# Designing a nanobody against RusA

The target is the crossover junction endodeoxyribonuclease RusA from Kushneria konosiri.

Target sequence: MEAPAREGGPMITLSMPYPPSTNRLWRSARTNGKTKVLSSDEAKRFYSHAAVAIAEQGARGRKLAGPIEMTVTLYPRNRAKFDIDNRLKSLLDAFTKSAVWIDDSQVQRITVERAEEIVKEGRCIVTISTIGERS

Starting nanobody, numbered sequentially along the chain: QVQLVESGGGLVQAGGSLRLSCAASGSSSRIYGMGWYRQAPGKQRDFLAVIFWLGSTDYADSVKGRFTISRDNAKNTAYLQMNSLKVEDTAVYYCAAQLFSMSDELYWGQGTQVTVSS

Predicted complex (target, then binder):
């Protein structure tokens, strides 16, 4: 048997716009039971740009099935303090909306890291792979 | 769906401490963030703190340094440790949760009363 692949099945690598944080959405939440957190203009622009980026890179409609592993490298737009785990919700939603996978519950493992490099306007690199069994 | 149950409220003297708990049931591995709000009589519900699934936190300026949010992933429970309590902290405290699902809805608990006496 040949050696197994390091990350399992097929791998997709995408260059994505910088995802917005969810902190401001929490600060604006309504008080009277279940209600939606209002999307900011930044969030709306992100979803629009993300959909285009996913399509242009050939990932729209891939409908990856089964368990998924995802790696996210964030390239910040400046040296201001930020947390790495409050920007994932928008990214996961964008991939689901573009049918890159069937449902975000498929994501079994997420690795998130901050790059040292500063990139004008920020961006992120996302690697998505299926967690496959070996025969 | 997720159900949230707050506990740990009650009567406490000013300067004292209290620990609130929020236990989530119905979805243990799908909670992206958990947080706390409070509402005093006649006032709007105010954000206090949030903790995300990898442990990053955000706090309202009014409680920074006095309140600490934490999360026990094994129990699917968030905690709010409240120290140096003041009469102004008297309110109903609400837990909220954000799921990994596509919905951007928050799920709310029913609230627990905290009363700080002088």
């Amino acid at each position: 048997m040949e050696a197994p692949a390091r990350e399992g099945g097929p791998m997709i690598t995408l260059s994505m716009p910088y995802p917005p944080s969810t902190n401001r959405l929490w600060r604006s939440a309504r008080t009277n039971g279940k209600t939606k957190v209002l999307s900011s203009d930044e969030a709306k622009r992100f979803y629009s740009h993300a959909a285009v980026a996913i399509a242009e890179q050939g990932a729209r409609g891939r409908k990856l099935a089964g368990p998924i592993e995802m790696t996210v490298t964030l390239y910040p737009r400046n040296r201001a303090k930020f947390d790495i785990d409050n920007r994932l919700k928008s990214l996961l939603d964008a991939f689901t909306k573009s049918a890159v996978w069937i449902d975000d519950s498929q994501v079994q493992r997420i690795t998130v890291e901050r790059a040292e490099e500063i990139v004008k306007e920020g961006r992120c690199i996302v690697t998505i792979s299926t967690i496959g069994e070996r025969s | 769906q997720v159900q949230l149950v707050e506990s740990g409220g009650g009567l406490v003297q000013a300067g004292g401490s209290l620990r609130l708990s929020c236990a989530a049931s119905g979805s243990s591995s799908r909670i992206y963030g958990m947080g706390w709000y409070r509402q005093a009589p006649g006032k709007q519900r105010d954000f206090l703190a949030v903790i995300f699934w990898l442990g990053s936190t955000d706090y309202a300026d009014s409680v920074k340094g006095r309140f600490t949010i934490s999360r026990d992933n094994a129990k699917n429970t968030a905690y709010l440790q409240m120290n140096s309590l003041k009469v102004e902290d008297t309110a109903v405290y609400y837990c909220a949760a954000q799921l990994f699902s596509m919905s951007d809805e928050l799920y709310w608990g029913q609230g627990t009363q905290v009363t700080v006496s002088s």

All structures and changes in binding described here are computer predictions, with no laboratory measurement behind them.

## Around the target's Arg27, Trp26 and Lys89

Q: Round 1 tries Y59S on the starting design, our first incumbent. The binder's Tyr59, in CDR2, hydrogen-bonds through its backbone to target Arg27. Does the ring matter?

A: Computed binding holds steady, and the incumbent stays. Ser59 makes the same backbone bond, which probably needs no particular side chain.

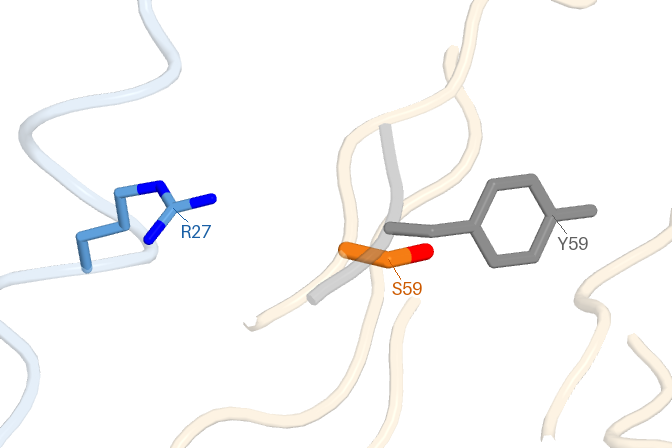
Y59S beside target Arg27, with the old side chain in gray, the new one in orange and the target in blue. Each close-up shows one of several predicted models, with close polar atoms joined by dashes; the text follows the consensus of the predictions, so the two can differ.

Q: In CDR3, Gln98 packs against target Trp26 and hydrogen-bonds to it. What does Q98Y do in round 2?

A: Computed binding goes down sharply, and the substitution is dropped. No reliable pose emerges, so there are no new contacts to read. The ring may be too bulky for this spot.

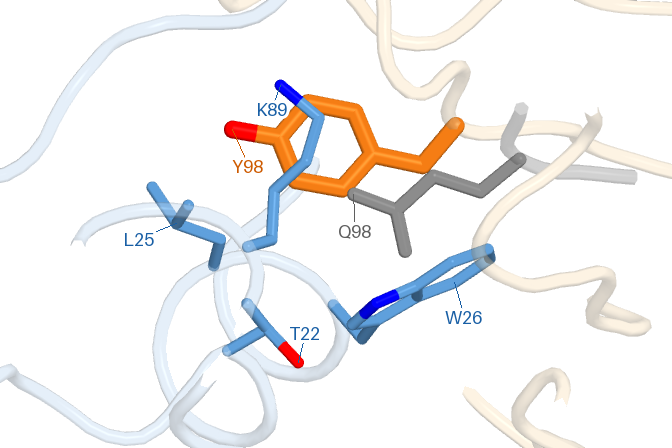
Q98Y with target Thr22, Leu25, Trp26 and Lys89.

Q: Round 3 makes Y32R in CDR1. Tyr32 lies against target Leu88 and Lys89 and hydrogen-bonds to their backbone and that of Asp85. How does arginine compare?

A: It sends computed binding far down, so Tyr32 stays. The complex cannot be modelled with confidence, though a positive charge near target Lys89 is a plausible cause.

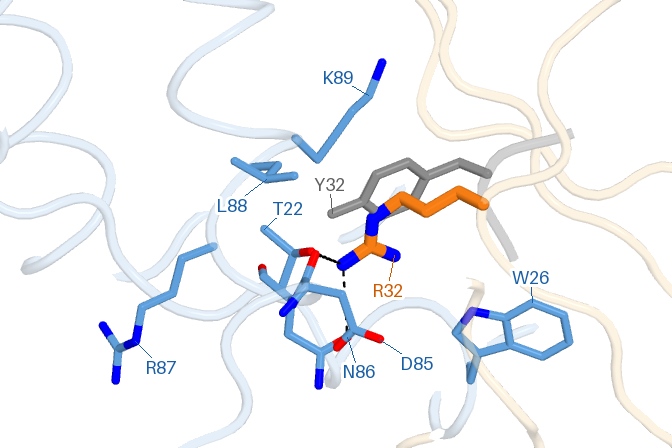
Y32R with target Trp26 and the stretch from Asp85 to Lys89.

Q: Asp58 in CDR2 forms a salt bridge with target Arg27 and a hydrogen bond with Asn23. What follows from D58Y in round 4?

A: Computed binding barely moves, and the incumbent stands. Tyr58 packs against both residues and hydrogen-bonds to Arg27, while binder Phe100 gains contact with target Asp104. These contacts may offset the lost salt bridge.

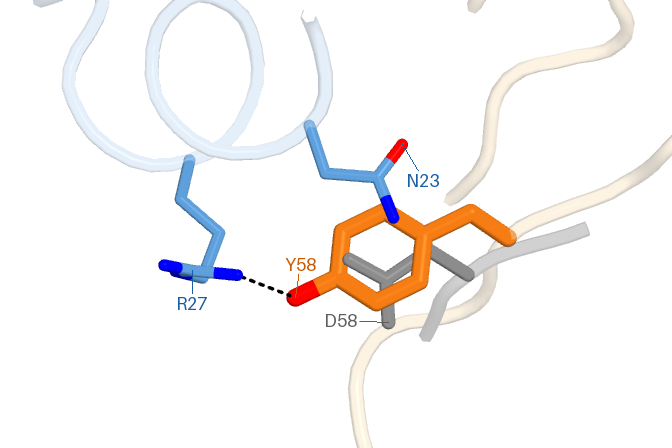
D58Y beside target Asn23 and Arg27.

Q: Round 5 tests L106T in CDR3, where Leu106 rests on target Trp26. What does a shorter, more polar side chain do?

A: Computed binding goes down, and leucine is retained. Thr106 touches target Val37 instead, and the binder's framework Trp108 loses contact with target Ala29. Reduced hydrophobic cover for Trp26 is the likely cost.

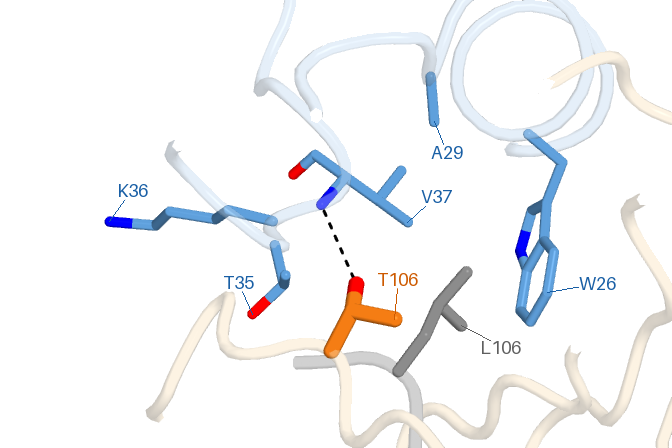
L106T with target Trp26, Ala29, Thr35, Lys36 and Val37.

## Along CDR2

Q: The binder's Phe52 sits against target Trp26 and Asn86. How does the larger ring of F52W fare in round 6?

A: Computed binding is about the same, so the substitution is not kept. Trp52 retains both contacts, reaches target Asn23 and hydrogen-bonds to Thr22. Elsewhere, binder Tyr32 adds contacts with target Asn86 and Arg87, and binder Asp104 forms a salt bridge with target Lys89. Extra contacts alone do not ensure a gain.

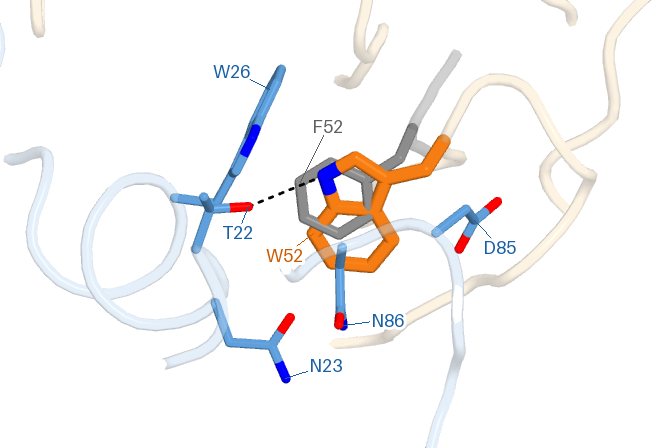
F52W among target Thr22, Asn23, Trp26, Asp85 and Asn86.

Q: The binder's Thr57 only grazes target Asp83. What happens when T57K adds a positive charge in round 7?

A: Computed binding stays level, leaving the incumbent in place. Lys57 also just brushes Asp83, apparently too loosely for the opposite charges to help.

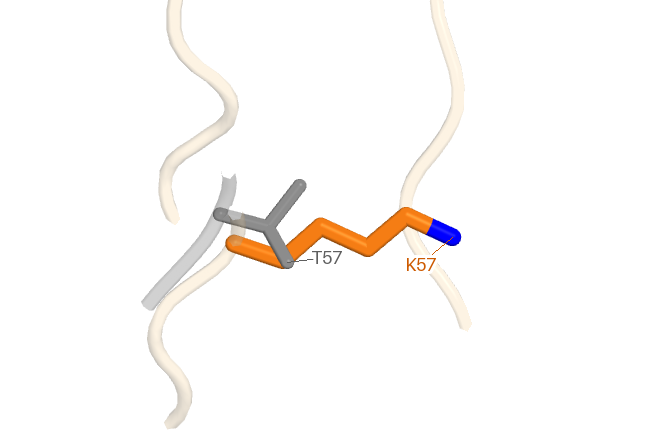
T57K, with no target residue close enough to be drawn.

Q: Round 8 brings V50L. The binder's Val50 touches target Trp26, so what does one more carbon do?

A: It makes little difference to computed binding, and valine stays. Leu50 reaches target Asn23 as well as Trp26, and binder Trp108 meets target Thr35, but binder Phe52 loses its contact with Trp26. The gains and the loss may cancel.

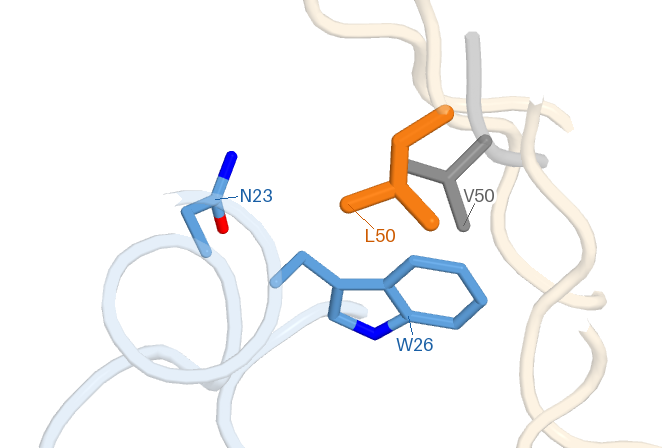
V50L beside target Asn23 and Trp26.

Q: Round 9 returns to binder Tyr59 and its backbone bond to target Arg27. Does the added bulk of Y59W register?

A: Computed binding is essentially unchanged, and the incumbent remains. Trp59 keeps the backbone bond, and its larger ring finds no new partner.

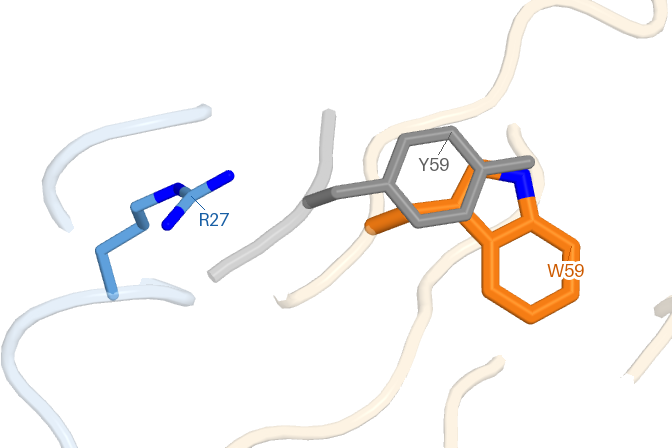
Y59W next to target Arg27.

Q: In round 10, Y59G removes that side chain altogether. What becomes of the design and its bond to target Arg27?

A: Again computed binding holds, and the incumbent with it. Gly59 makes the same bond. Serine, tryptophan and glycine together suggest that this position contributes through its main chain.

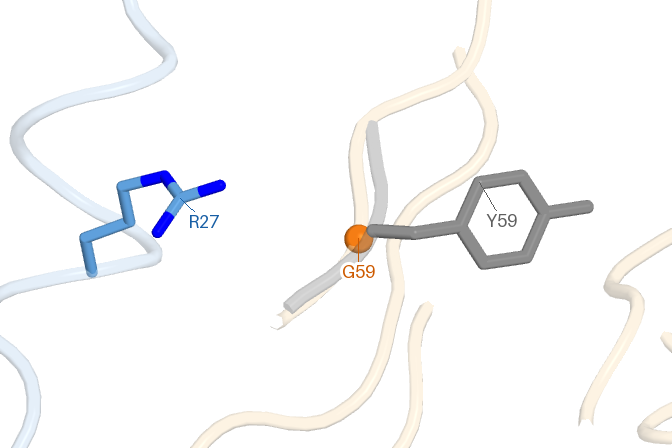
Y59G next to target Arg27.

Q: The binder's Ser56 touches target Asp83 and hydrogen-bonds to Asp85 through both side chain and backbone. What does S56M bring in round 11?

A: Computed binding goes down, so serine is kept. Met56 lies against both aspartates but makes neither hydrogen bond. A nonpolar chain is probably a poor replacement for a hydroxyl beside these carboxylates.

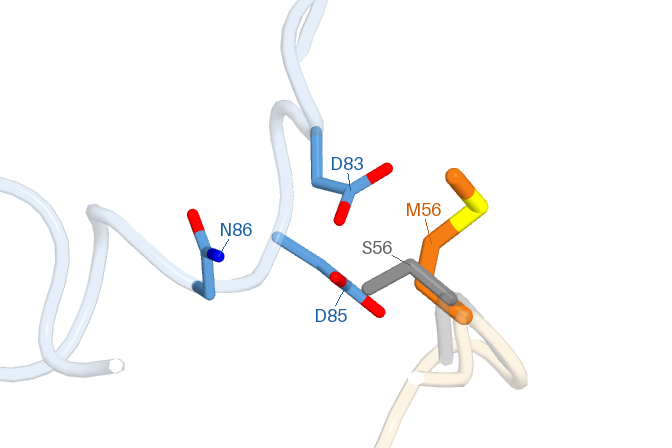
S56M with target Asp83, Asp85 and Asn86.

## The target's Asp85 to Lys89 stretch and the Trp26 helix

Q: Round 12 tries Y32A. The binder's Tyr32 packs against target Leu88 and Lys89 and bonds to the backbone there and at Asp85. What if only a methyl group remains?

A: Computed binding goes up sharply, and this design becomes the incumbent. Ala32 touches only Lys89, and binder Gln98 loses its hydrogen bond to target Trp26. However, binder Arg30 now bonds to the backbone of target Ser105, while binder Phe52 and the Trp53 backbone engage target Asp85. A small residue may let the neighboring loops settle in a way that tyrosine and arginine do not.

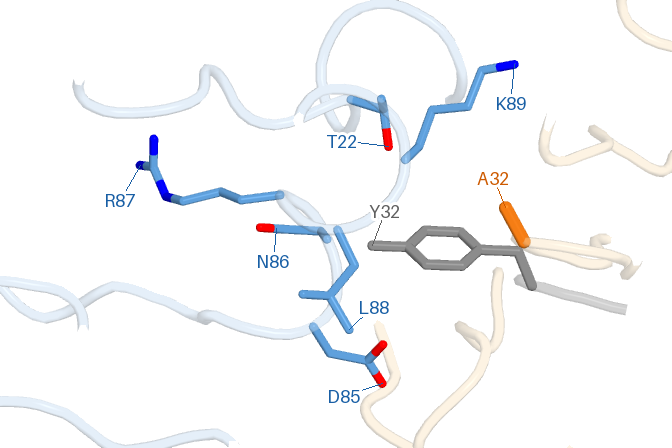
Y32A with target Thr22 and the stretch from Asp85 to Lys89.

Q: With Ala32 in place, binder Leu106 contacts target Leu25, Trp26 and Thr35. How does L106T fare in this setting, in round 13?

A: Once more computed binding goes down, and Leu106 stays. Thr106 has no stable target contact. Binder Met102 gains contact with target Thr96, but binder Arg30, Leu54 and Ser101 lose their links to target Ser105, Ile110 and Lys89, respectively. Both rounds point to a need for leucine's hydrophobic reach.

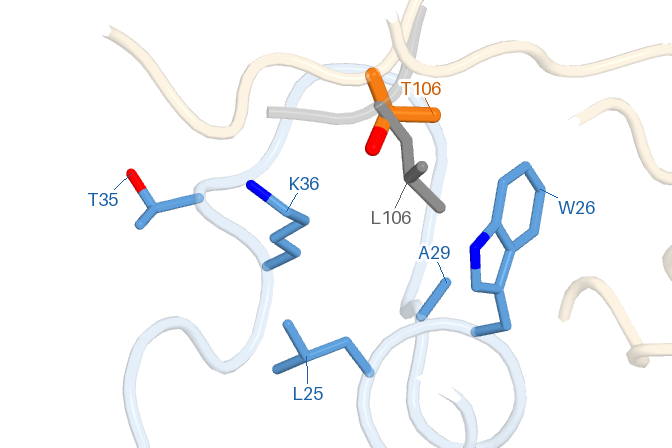
L106T with target Leu25, Trp26, Ala29, Thr35 and Lys36.

Q: The binder's Phe52 now lies against target Trp26, Asp85 and Asn86. Round 14 adds a hydroxyl with F52Y. What is the effect?

A: Computed binding goes up, making Y32A+F52Y the incumbent. Tyr52 keeps the packing and hydrogen-bonds to target Asn23, and binder Met102 picks up target Thr96. Tryptophan added a bond too, in the earlier background, without benefit, so the advantage may lie in reaching Asn23 with a bond while keeping the same ring size.

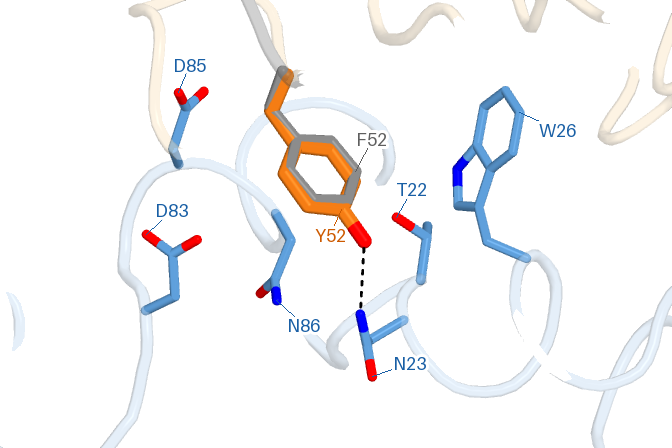
F52Y among target Thr22, Asn23, Trp26, Asp83, Asp85 and Asn86.

## CDR3 and the helix carrying Lys89

Q: In the incumbent, binder Gln98 touches target Trp26 and Lys89. What does a negative charge do here, with Q98D in round 15?

A: Computed binding goes down steeply, and the substitution is discarded. Asp98 keeps both contacts and forms a salt bridge with Lys89, and binder Asp58 gains packing against target Asn23. Yet binder Arg30 and Trp53 lose backbone bonds to target Asp104 and Asp85, and binder Leu54 leaves target Val112. The shorter, charged side chain may shift the binder at the expense of its other loops.

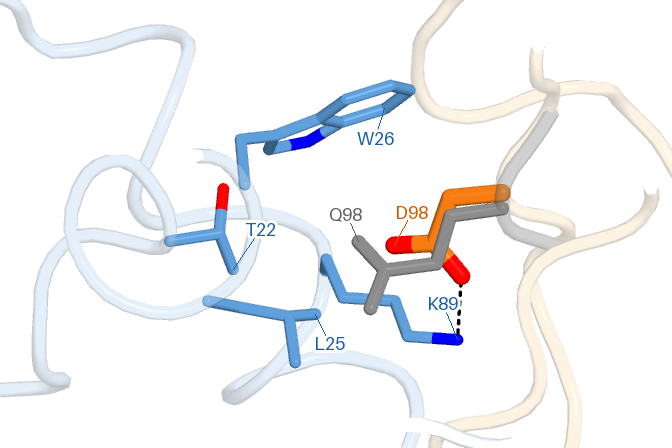
Q98D with target Thr22, Leu25, Trp26 and Lys89.

Q: The binder's Ser101 now hydrogen-bonds through its backbone to target Asp93. What comes of S101G in round 16?

A: Computed binding goes up, and S101G joins the incumbent. Gly101 makes the same bond, so the contacts do not explain the gain. Glycine's backbone freedom might suit this loop.

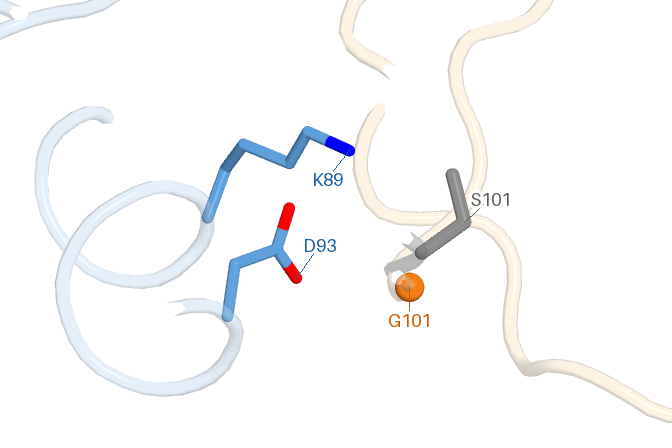
S101G near target Lys89 and Asp93.

Q: Round 17 tests F100M. The binder's Phe100 nestles against target Leu88, Lys89, Leu92 and Asp104. How does a flexible hydrophobic chain compare with the ring?

A: It takes computed binding far down, and Phe100 stays. Met100 keeps the other contacts but misses Leu88. Binder Trp53 and Met102 lose backbone bonds to target Asp85 and Lys97, and binder Ser56 trades its hydrogen bond to target Asp83 for packing. The broad, rigid ring probably helps seat both CDR2 and CDR3.

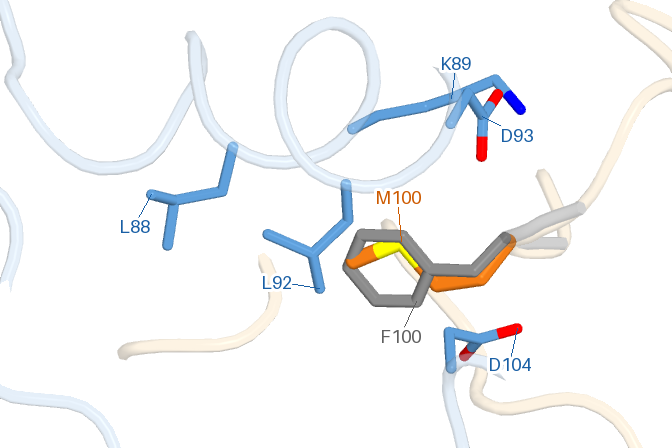
F100M with target Leu88, Lys89, Leu92, Asp93 and Asp104.

## The whole interface

The best design is Y32A+F52Y+S101G, with computed binding far above the start and a confidently predicted interface.

Final sequence: QVQLVESGGGLVQAGGSLRLSCAASGSSSRIAGMGWYRQAPGKQRDFLAVIYWLGSTDYADSVKGRFTISRDNAKNTAYLQMNSLKVEDTAVYYCAAQLFGMSDELYWGQGTQVTVSS

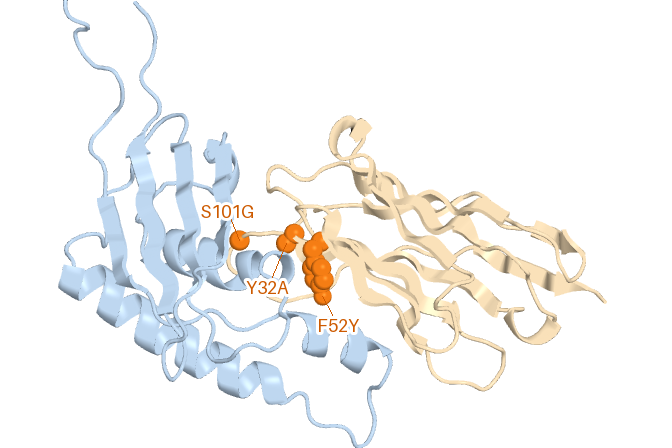
The final complex, with the target in pale blue, the binder in pale orange and the side chains changed by Y32A+F52Y+S101G as orange spheres.

The predictions favor a binder that covers two hydrophobic patches. Target Trp26 is surrounded by the binder's framework Tyr37 and Phe47, together with Val50, Tyr52, Gln98 and Leu106. Target Leu88 and Leu92 meet the rings of binder Trp53 and Phe100. Polar contacts complete the site: binder residues 53 to 56 hydrogen-bond to target Asp85, and binder Asp58 pairs with target Arg27.

Among the side chains tried, the predictions favor a small alanine at binder position 32, tyrosine's ring and hydroxyl at 52, and glycine at 101. They also favor keeping the small hydroxyl of Ser56, the neutral amide of Gln98, the aromatic Phe100 and the hydrophobic Leu106. Positions 50, 57, 58 and 59 tolerate the substitutions tested without gaining from them.

They argue against arginine at 32, methionine at 56 or 100, tyrosine or aspartate at 98, and threonine at 106. A new salt bridge or extra contact is best judged alongside what the other loops lose.